The binder covers a largely helical surface of a glyoxalase from Hymenobacter, where several arginines lie among exposed nonpolar and aromatic side chains. It is a 76-residue minibinder that lays two helices across this surface.

Target sequence: MFFKSFSFLQPTLMPVTNSSTARDTALLAMRPLIEGVPAYETPQTVADFLHHTLRPLLKLQNMPLLLTLTDYVHDHHIPLAQRSSTEQQRLLTDLLARNVKLRYTLVGLIAGLFTAAETAFYRQHRPELNRRLIEMATHRLLDQLPALHQ

Starting binder: MSEELKRLRKELDINAEAFESEMDKLEDKLYRMEEDPSVSDEEIDKQIEYMEAVQESYEKISDKLFKAYFKAEAEE

Predicted structure:
């Protein structure tokens, strides 16, 4: 709503080229470069979206993702340190796949940083992209298991 | 895995899937309301309030089920 209203009120001061806004330009500029990932393209397929949108955003949001999980573990007194590495991986995978608060929060941390075009694509593929987002976030967070004990 | 843990995992899956399905529909409704000039700010606020209540209800169930899951796992 906000961007739609201001874009309409100020067309001569903020020319629209290629569907970008000032907000969208800043969002793209924040994203880290990922080795082996092609230059940014507006997503045309789910696979494009995973590589060009989700991977950079998951890297950008690594600390908020980790803190969100760490806070939940702490607040609910989950005794991770008492478990083997295999048991820790299983328990955290279950939490990230099945806990409503964690799942919804993690999706929000990433989706809130989509450009307008990415939001439109996401809305057309929401159940699949949510599932893939959580899978990718889970993989990233499990690779950081030692940090969860700090 | 004990039968209690299997039951609790199934209940966790059911709750999470129901939440995702319902919230997906409510988010679509909210987006449509936000694009419709005939929908007042008060109507949008009430929709958001309802969605927050729905989210809280599913979160409470999820947290309760996980508490039971961790307790049952520790007893094995």
């Amino acid at each position: 709503m906000f961007f739609k209203s201001f874009s309409f009120l100020q067309p001569t001061l903020m020319p629209v080229t290629n569907s970008s806004t000032a907000r969208d330009t800043a969002l793209l500029a924040m994203r880290p470069l990922i080795e082996g990932v092609p230059a940014y393209e507006t997503p045309q397929t789910v696979a494009d979206f995973l590589h060009h949108t989700l991977r950079p955003l998951l890297k950008l949001q690594n600390m908020p993702l980790l803190l969100t999980l760490t806070d939940y573990v702490h607040d609910h007194h989950i005794p991770l340190a008492q478990r083997s590495s295999t048991e820790q991986q299983r328990l955290l995978t279950d939490l990230l796949a099945r806990n409503v608060k964690l799942r919804y929060t993690l999706v929000g941390l990433i989706a809130g940083l989509f450009t307008a075009a990415e939001t439109a694509f996401y809305r057309q593929h929401r159940p699949e992209l949510n599932r893939r987002l959580i899978e990718m976030a889970t993989h990233r967070l499990l690779d950081q298991l030692p940090a969860l004990h700090q | 895995m004990s039968e209690e843990l299997k039951r609790l995992r199934k209940e966790l899956d059911i709750n999470a899937e129901a939440f995702e399905s319902e919230m997906d529909k409510l988010e679509d409704k909210l987006y449509r309301m936000e694009e419709d000039p005939s929908v007042s700010d008060e109507e949008i606020d009430k929709q958001i309030e309802y969605m927050e209540a729905v989210q809280e209800s599913y979160e409470k169930i999820s947290d309760k089920l996980f508490k039971a899951y961790f307790k049952a796992e520790a007893e094995e």

All structures and outcomes here are computed rather than measured, with each change judged by how a predictive model rates the interface. Each candidate is made from the best design so far, called the parent, and compared with it.

What happens with E27H and F66W? On the binder's first helix, Glu27 hydrogen-bonds to target Tyr104 and forms a salt bridge with Arg126. On its second, Phe66 rests against target Asp94, Leu95, Arg98 and Asn99.

Result: The candidate is expected to be a weaker binder. His27 touches Arg126 but makes neither polar bond. Trp66 keeps the same neighbors, yet the binder shifts and loses contacts with target Val100. The lost charge, the larger ring or both may be responsible.

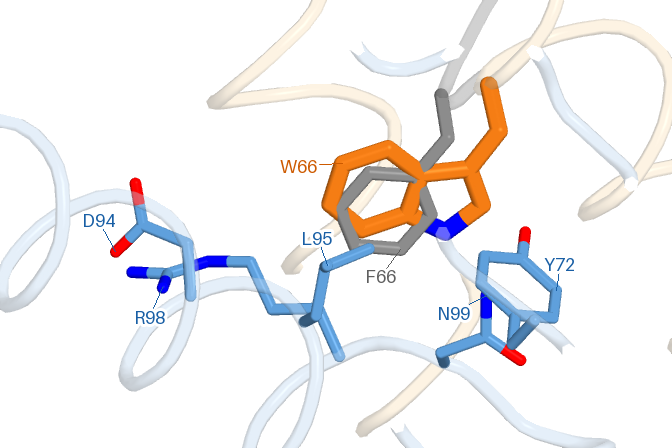
F66W beside target Asp94, Leu95, Arg98 and Asn99, with the old side chain gray, the new one orange and target residues blue. Only one of the repeated predictions is pictured each time, with dashes for its possible hydrogen bonds; the discussion ignores those that don't recur across predictions.

How does A16L fare, enlarging a first-helix alanine that touches target Arg98?

Result: This is expected to be a stronger binder, and it becomes the parent. Leu16 meets target Val100 and Arg103 instead, probably covering nonpolar surface beyond alanine's reach.

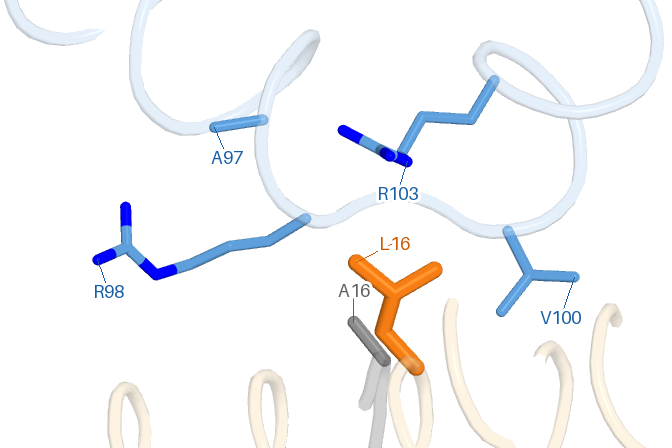
A16L among target Ala97, Arg98, Val100 and Arg103.

What about L16E with I48L? Binder Leu16 lies against target Val100 and Arg103, while Ile48, on the second helix, has no lasting target contact.

Result: Predicted binding is about the same, so the parent stays. Glu16 keeps both neighbors, reaches target Arg98 and forms a salt bridge with Arg103; Leu48 stays out of contact. The charge pair may make up for leucine's lost nonpolar bulk.

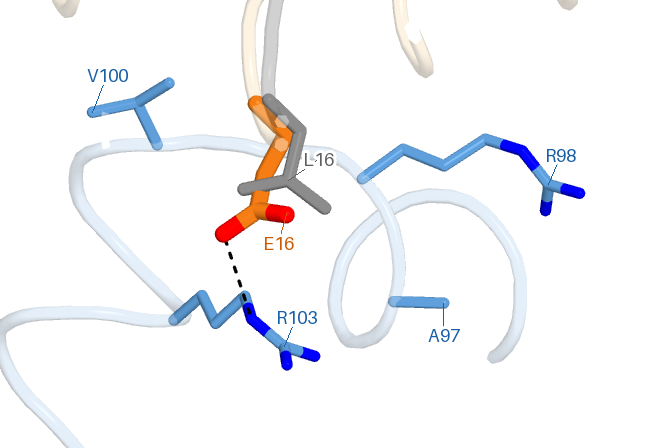
L16E with target Arg98, Val100 and Arg103.

Binder Asp28, on the first helix, pairs with target Arg123 and Arg126, and Phe70, on the second, sits against target Ile78, Leu91 and Leu95. What follows from D28T and F70M?

Result: A much weaker binder is expected. Thr28 loses both salt bridges, and Met70 no longer reaches Leu95. A flexible chain may fill this nonpolar patch less well than a ring, though this candidate cannot separate the two losses.

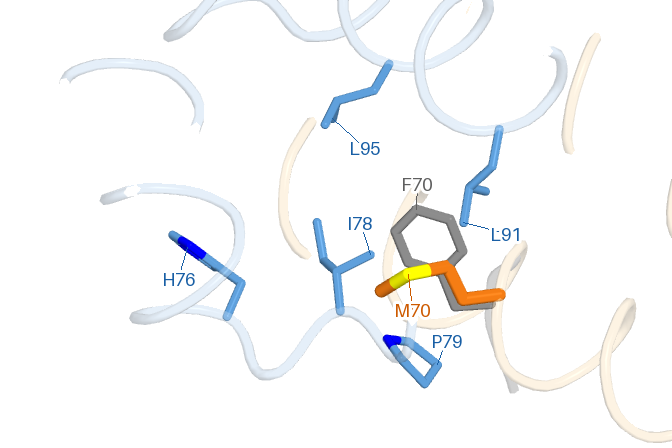
F70M near target Ile78, Leu91 and Leu95.

Where do L16Y and Y31Q lead? The parent's Leu16 touches target Val100 and Arg103, and its Tyr31, farther along the same helix, leans on target Arg123.

Result: The pair is expected to give a weaker binder. Both new residues keep those partners and add hydrogen bonds, Tyr16 to Arg103 and Gln31 to Arg123, but binder Glu20 loses its salt bridge to Arg103. The bulky tyrosine may disturb that pairing.

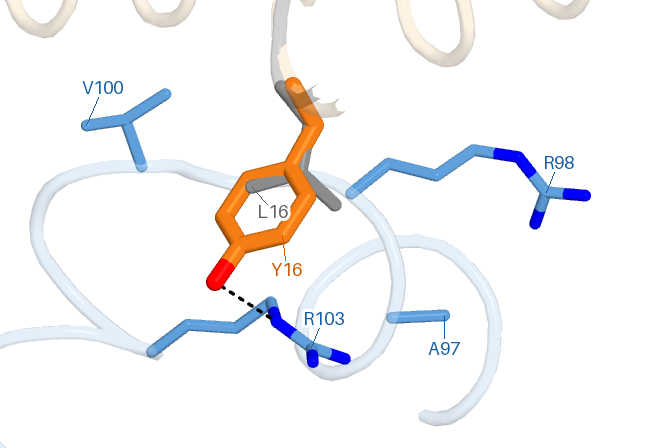
L16Y beside target Val100 and Arg103.

What do D28S and I48A do, given that binder Asp28 pairs with target Arg123 and Arg126 and binder Ile48 has no regular partner on the target?

Result: Expected binding is essentially unchanged, and the parent is kept. The binder shifts, and neither new residue holds a target contact. Asp28's salt bridges therefore seem dispensable, which points toward F70M as the likelier cost in its pairing with D28T.

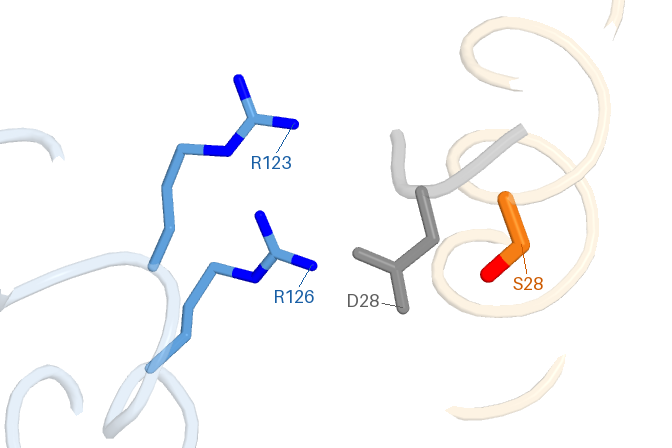
D28S with target Arg123 and Arg126.

How about E27S with F66Y? Binder Glu27 bonds to target Tyr104 and Arg126, and binder Phe66 nestles among target Asp94, Leu95, Arg98 and Asn99.

Result: This candidate is expected to be a far weaker binder. Ser27 only grazes Arg126. Tyr66 hydrogen-bonds to the backbone of Asp94, while binder Asp63 and Tyr69 lose their hydrogen bonds to Asn99 and Asp94, respectively. The added hydroxyl may upset a close fit, and removing the acid may also cost.

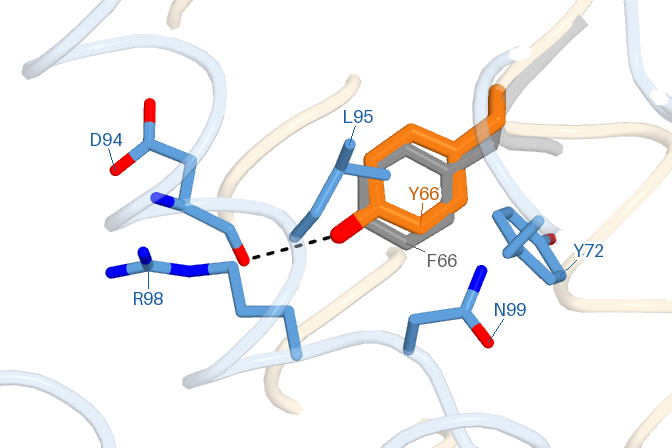
F66Y among target Asp94, Leu95, Arg98 and Asn99.

What comes of Y31D and E73F? Binder Tyr31 touches target Arg123. Near the end of the second helix, Glu73 forms salt bridges with target Arg83 and Arg90 and touches Leu91.

Result: A stronger binder is expected, and both changes carry forward. Asp31 pairs with target Arg123 and Arg126, and binder Glu34 gains a bridge to Arg123. Phe73 lies against target Arg83, Glu87, Arg90 and Leu91. Either charge pairing or ring packing could explain the gain, since even charged side chains offer a ring nonpolar stems to rest on.

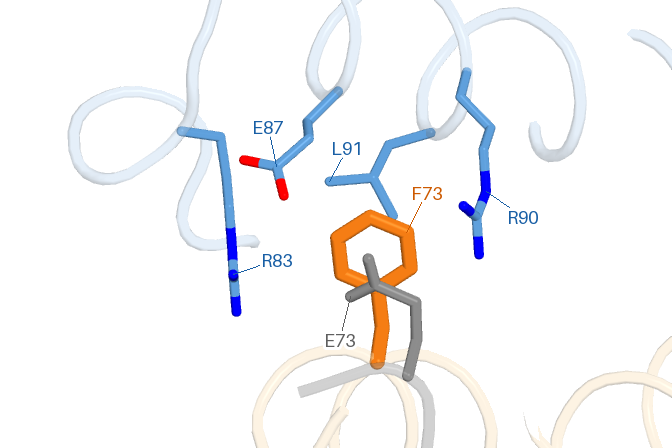
E73F beside target Arg83, Glu87, Arg90 and Leu91.

In this parent, Phe70 contacts target Ile78 and Leu91, and Ala74 just brushes target Arg83. What is the effect of F70I and A74E?

Result: The candidate is expected to be a weaker binder. Ile70 keeps both partners, and both new residues reach target Pro79. The contacts do not explain the decline, though it fits a preference for a ring at position 70.

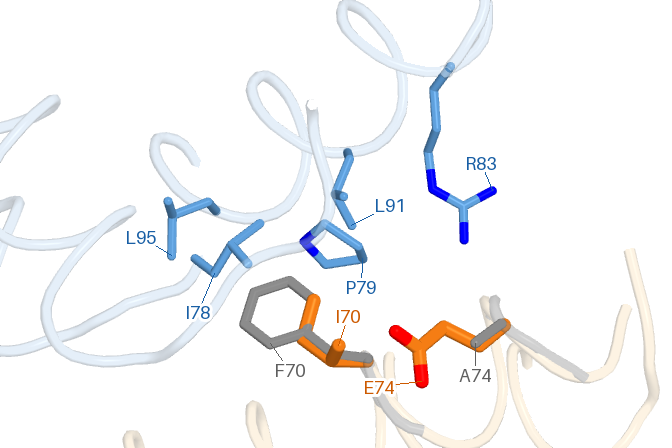
F70I and A74E with target Ile78, Pro79, Arg83 and Leu91.

What does F66M do alone, replacing the binder's ring among target Asp94, Leu95, Arg98 and Asn99?

Result: It is expected to make a weaker binder. Met66 loses Asp94, and some distant first-helix contacts with target Arg123 and Arg126 disappear. This isolated change suggests that phenylalanine's flat, rigid shape helps seat the binder.

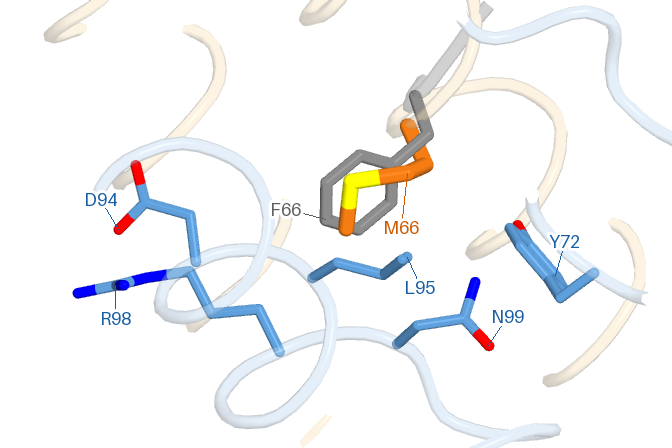
F66M near target Asp94, Leu95, Arg98 and Asn99.

And what of M51I, at a spot on the binder's second helix where methionine meets target Phe8?

Result: The candidate is expected to be neither a stronger nor a weaker binder, so Met51 stays. Ile51 keeps no consistent hold on the target, which suggests that the contact with Phe8 adds little.

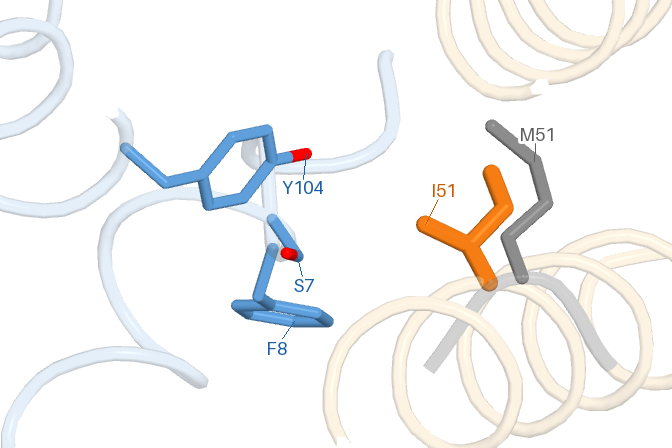
M51I with target Ser7, Phe8 and Tyr104.

Binder Leu16 touches target Arg103, and binder Glu20 forms a salt bridge with that same arginine. How do L16A and E20K play out?

Result: A much weaker binder is expected from this pair. Ala16 returns to target Arg98, and Lys20 places a positive charge beside Arg103. On the other helix, binder Asp63 loses its hydrogen bond to target Asn99. Repulsion probably compounds the loss of leucine's reach.

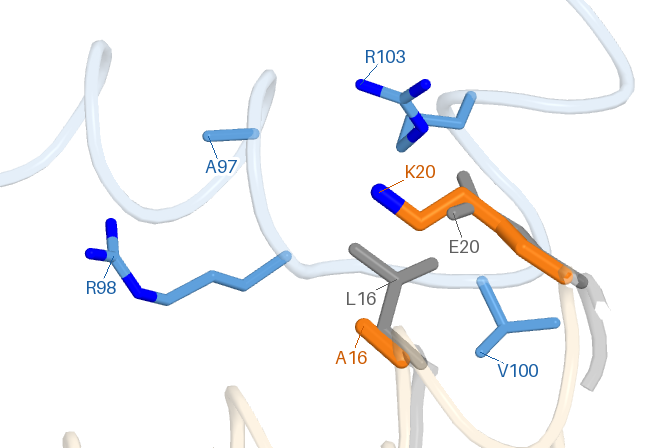
L16A and E20K among target Arg98, Val100 and Arg103.

What is the outcome of E20D and Y58L? Binder Glu20 pairs with target Arg103, while Tyr58, on the binder's second helix, rests on target Val100.

Result: This too is expected to be a far weaker binder. Asp20 hydrogen-bonds to target Tyr104 instead of pairing with Arg103, Leu58 falls away from Val100, and several first-helix contacts with target Arg123 and Arg126 are lost. Aspartate keeps the charge but is one carbon shorter, so reach may matter at position 20, although the missing ring at 58 could also account for the drop.

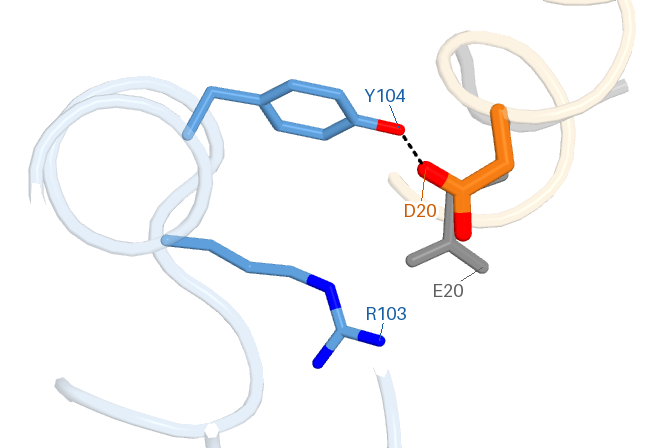
E20D beside target Arg103 and Tyr104.

Late in the first helix, binder Glu34 hydrogen-bonds to target Thr12 and pairs with Arg123. Binder Phe66 still sits among target Asp94, Leu95, Arg98 and Asn99. What do E34L and F66I bring?

Result: Together they are expected to make a much weaker binder. Leu34 has no stable partner, and Ile66 keeps only Leu95 and Asn99. As with F66M, other first-helix contacts with target Arg123 and Arg126 fade. A short, branched chain probably cannot span the space that phenylalanine fills, and losing the acid may add to the cost.

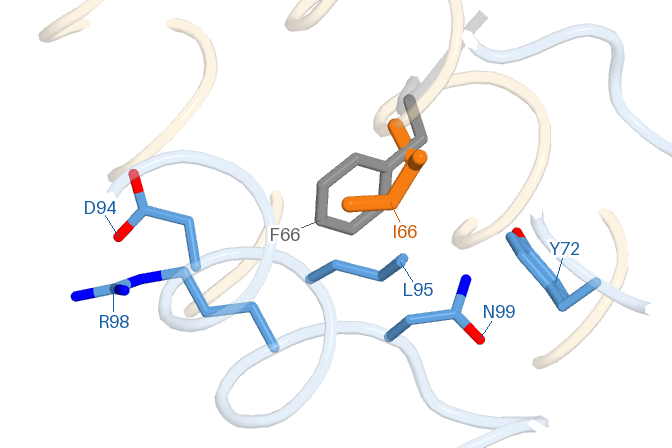
F66I near target Asp94, Leu95, Arg98 and Asn99.

How do D24Y and Q55R turn out? On the binder's first helix, Asp24 only skims target Pro127; on its second, Gln55 lies against target Tyr104.

Result: The candidate is expected to be a stronger binder, and it becomes the parent with both changes. Tyr24 rests on target Arg126 and Pro127 and hydrogen-bonds to Asn130. Arg55 keeps the contact with Tyr104, and binder Phe70 regains target Leu95. Tyrosine's ring and hydroxyl offer a plausible explanation, since they engage surface that aspartate hardly reaches, but neither change is tested alone.

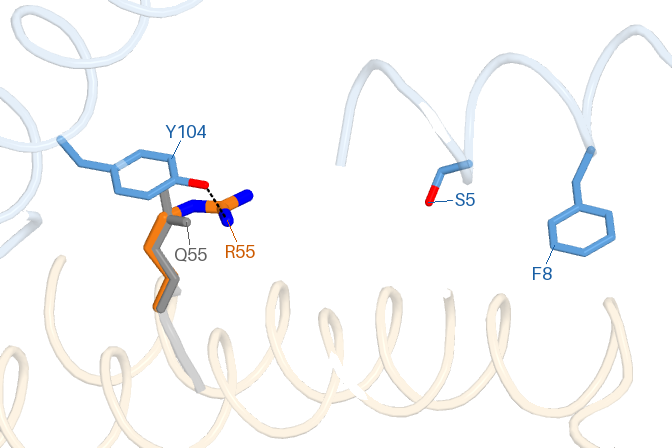
Q55R with target Ser5, Phe8 and Tyr104.

What happens with E34Y and D63L? Binder Glu34 forms a salt bridge with target Arg123, and binder Asp63, on the second helix, hydrogen-bonds to target Tyr72 and Asn99.

Result: A far weaker binder is expected, and it sits differently on the target. Tyr34 finds no lasting partner, while Leu63 ends up against target Gln144 and Leu148. Leucine cannot make aspartate's hydrogen bonds, which may help hold the binder in place, though the bridge from Glu34 is lost at the same time.

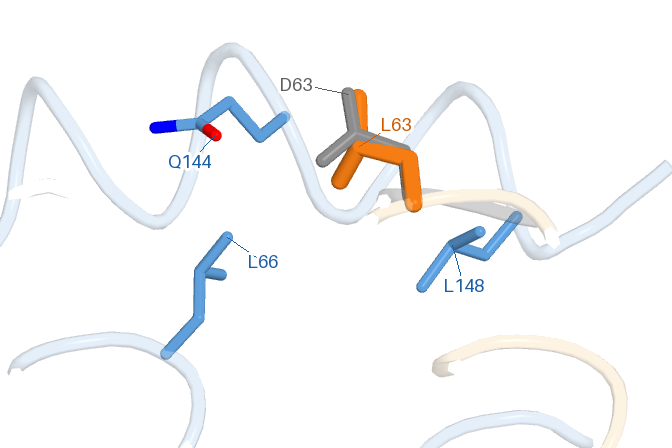
D63L near target Leu66, Gln144 and Leu148, with the old binder laid onto the new pose.

The best design overall carries A16L, D24Y, Y31D, Q55R and E73F. It is expected to be a far stronger binder than the starting design, and its interface is predicted with confidence.

Final binder: MSEELKRLRKELDINLEAFESEMYKLEDKLDRMEEDPSVSDEEIDKQIEYMEAVRESYEKISDKLFKAYFKAFAEE

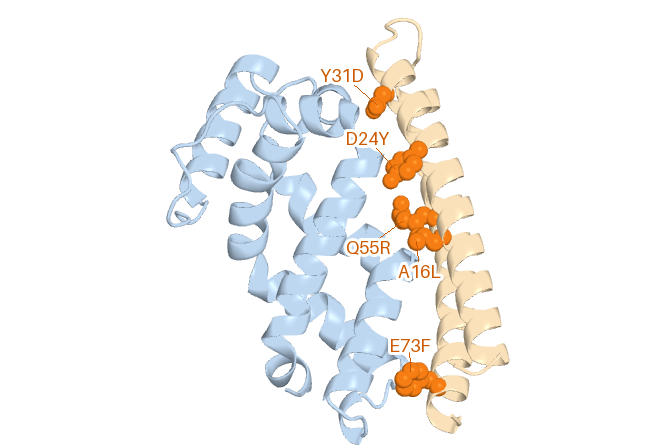
The whole final complex, with the target pale blue, the binder pale orange and the side chains that differ from the start as orange spheres.

What, then, does this target want from a binder? On the second helix, the predictions favor a row of phenylalanines: Phe66 against target Asp94, Leu95, Arg98 and Asn99, Phe70 on the nonpolar patch of Ile78, Leu91 and Leu95, and Phe73 across Arg83, Glu87, Arg90 and Leu91. The case is firmest at 66, the only one of the three changed alone. Nearby, they favor keeping binder Asp63 bonded to target Tyr72 and Asn99, and binder Tyr58 on target Val100.

On the first helix, the predictions favor a medium-sized side chain at 16 that reaches target Arg103, with leucine and glutamate both serving. They also favor acids facing the target's arginines, with Glu20 toward Arg103 and Glu27, Asp31 and Glu34 toward the pair of Arg123 and Arg126, along with a tyrosine at 24 over target Pro127. Apart from leucine at 16, these preferences rest on paired changes. Binder positions 28, 48 and 51 appear more forgiving.

The predictions argue against replacing the phenylalanine at 66 or 70, shortening or reversing the acid at 20, putting a bulky ring at 16, and trading the acids at 27, 34 or 63 for uncharged side chains. A salt bridge is not always worth keeping, however: the binder can give up those at 28 without a predicted cost, and the best design has a ring in place of those at 73.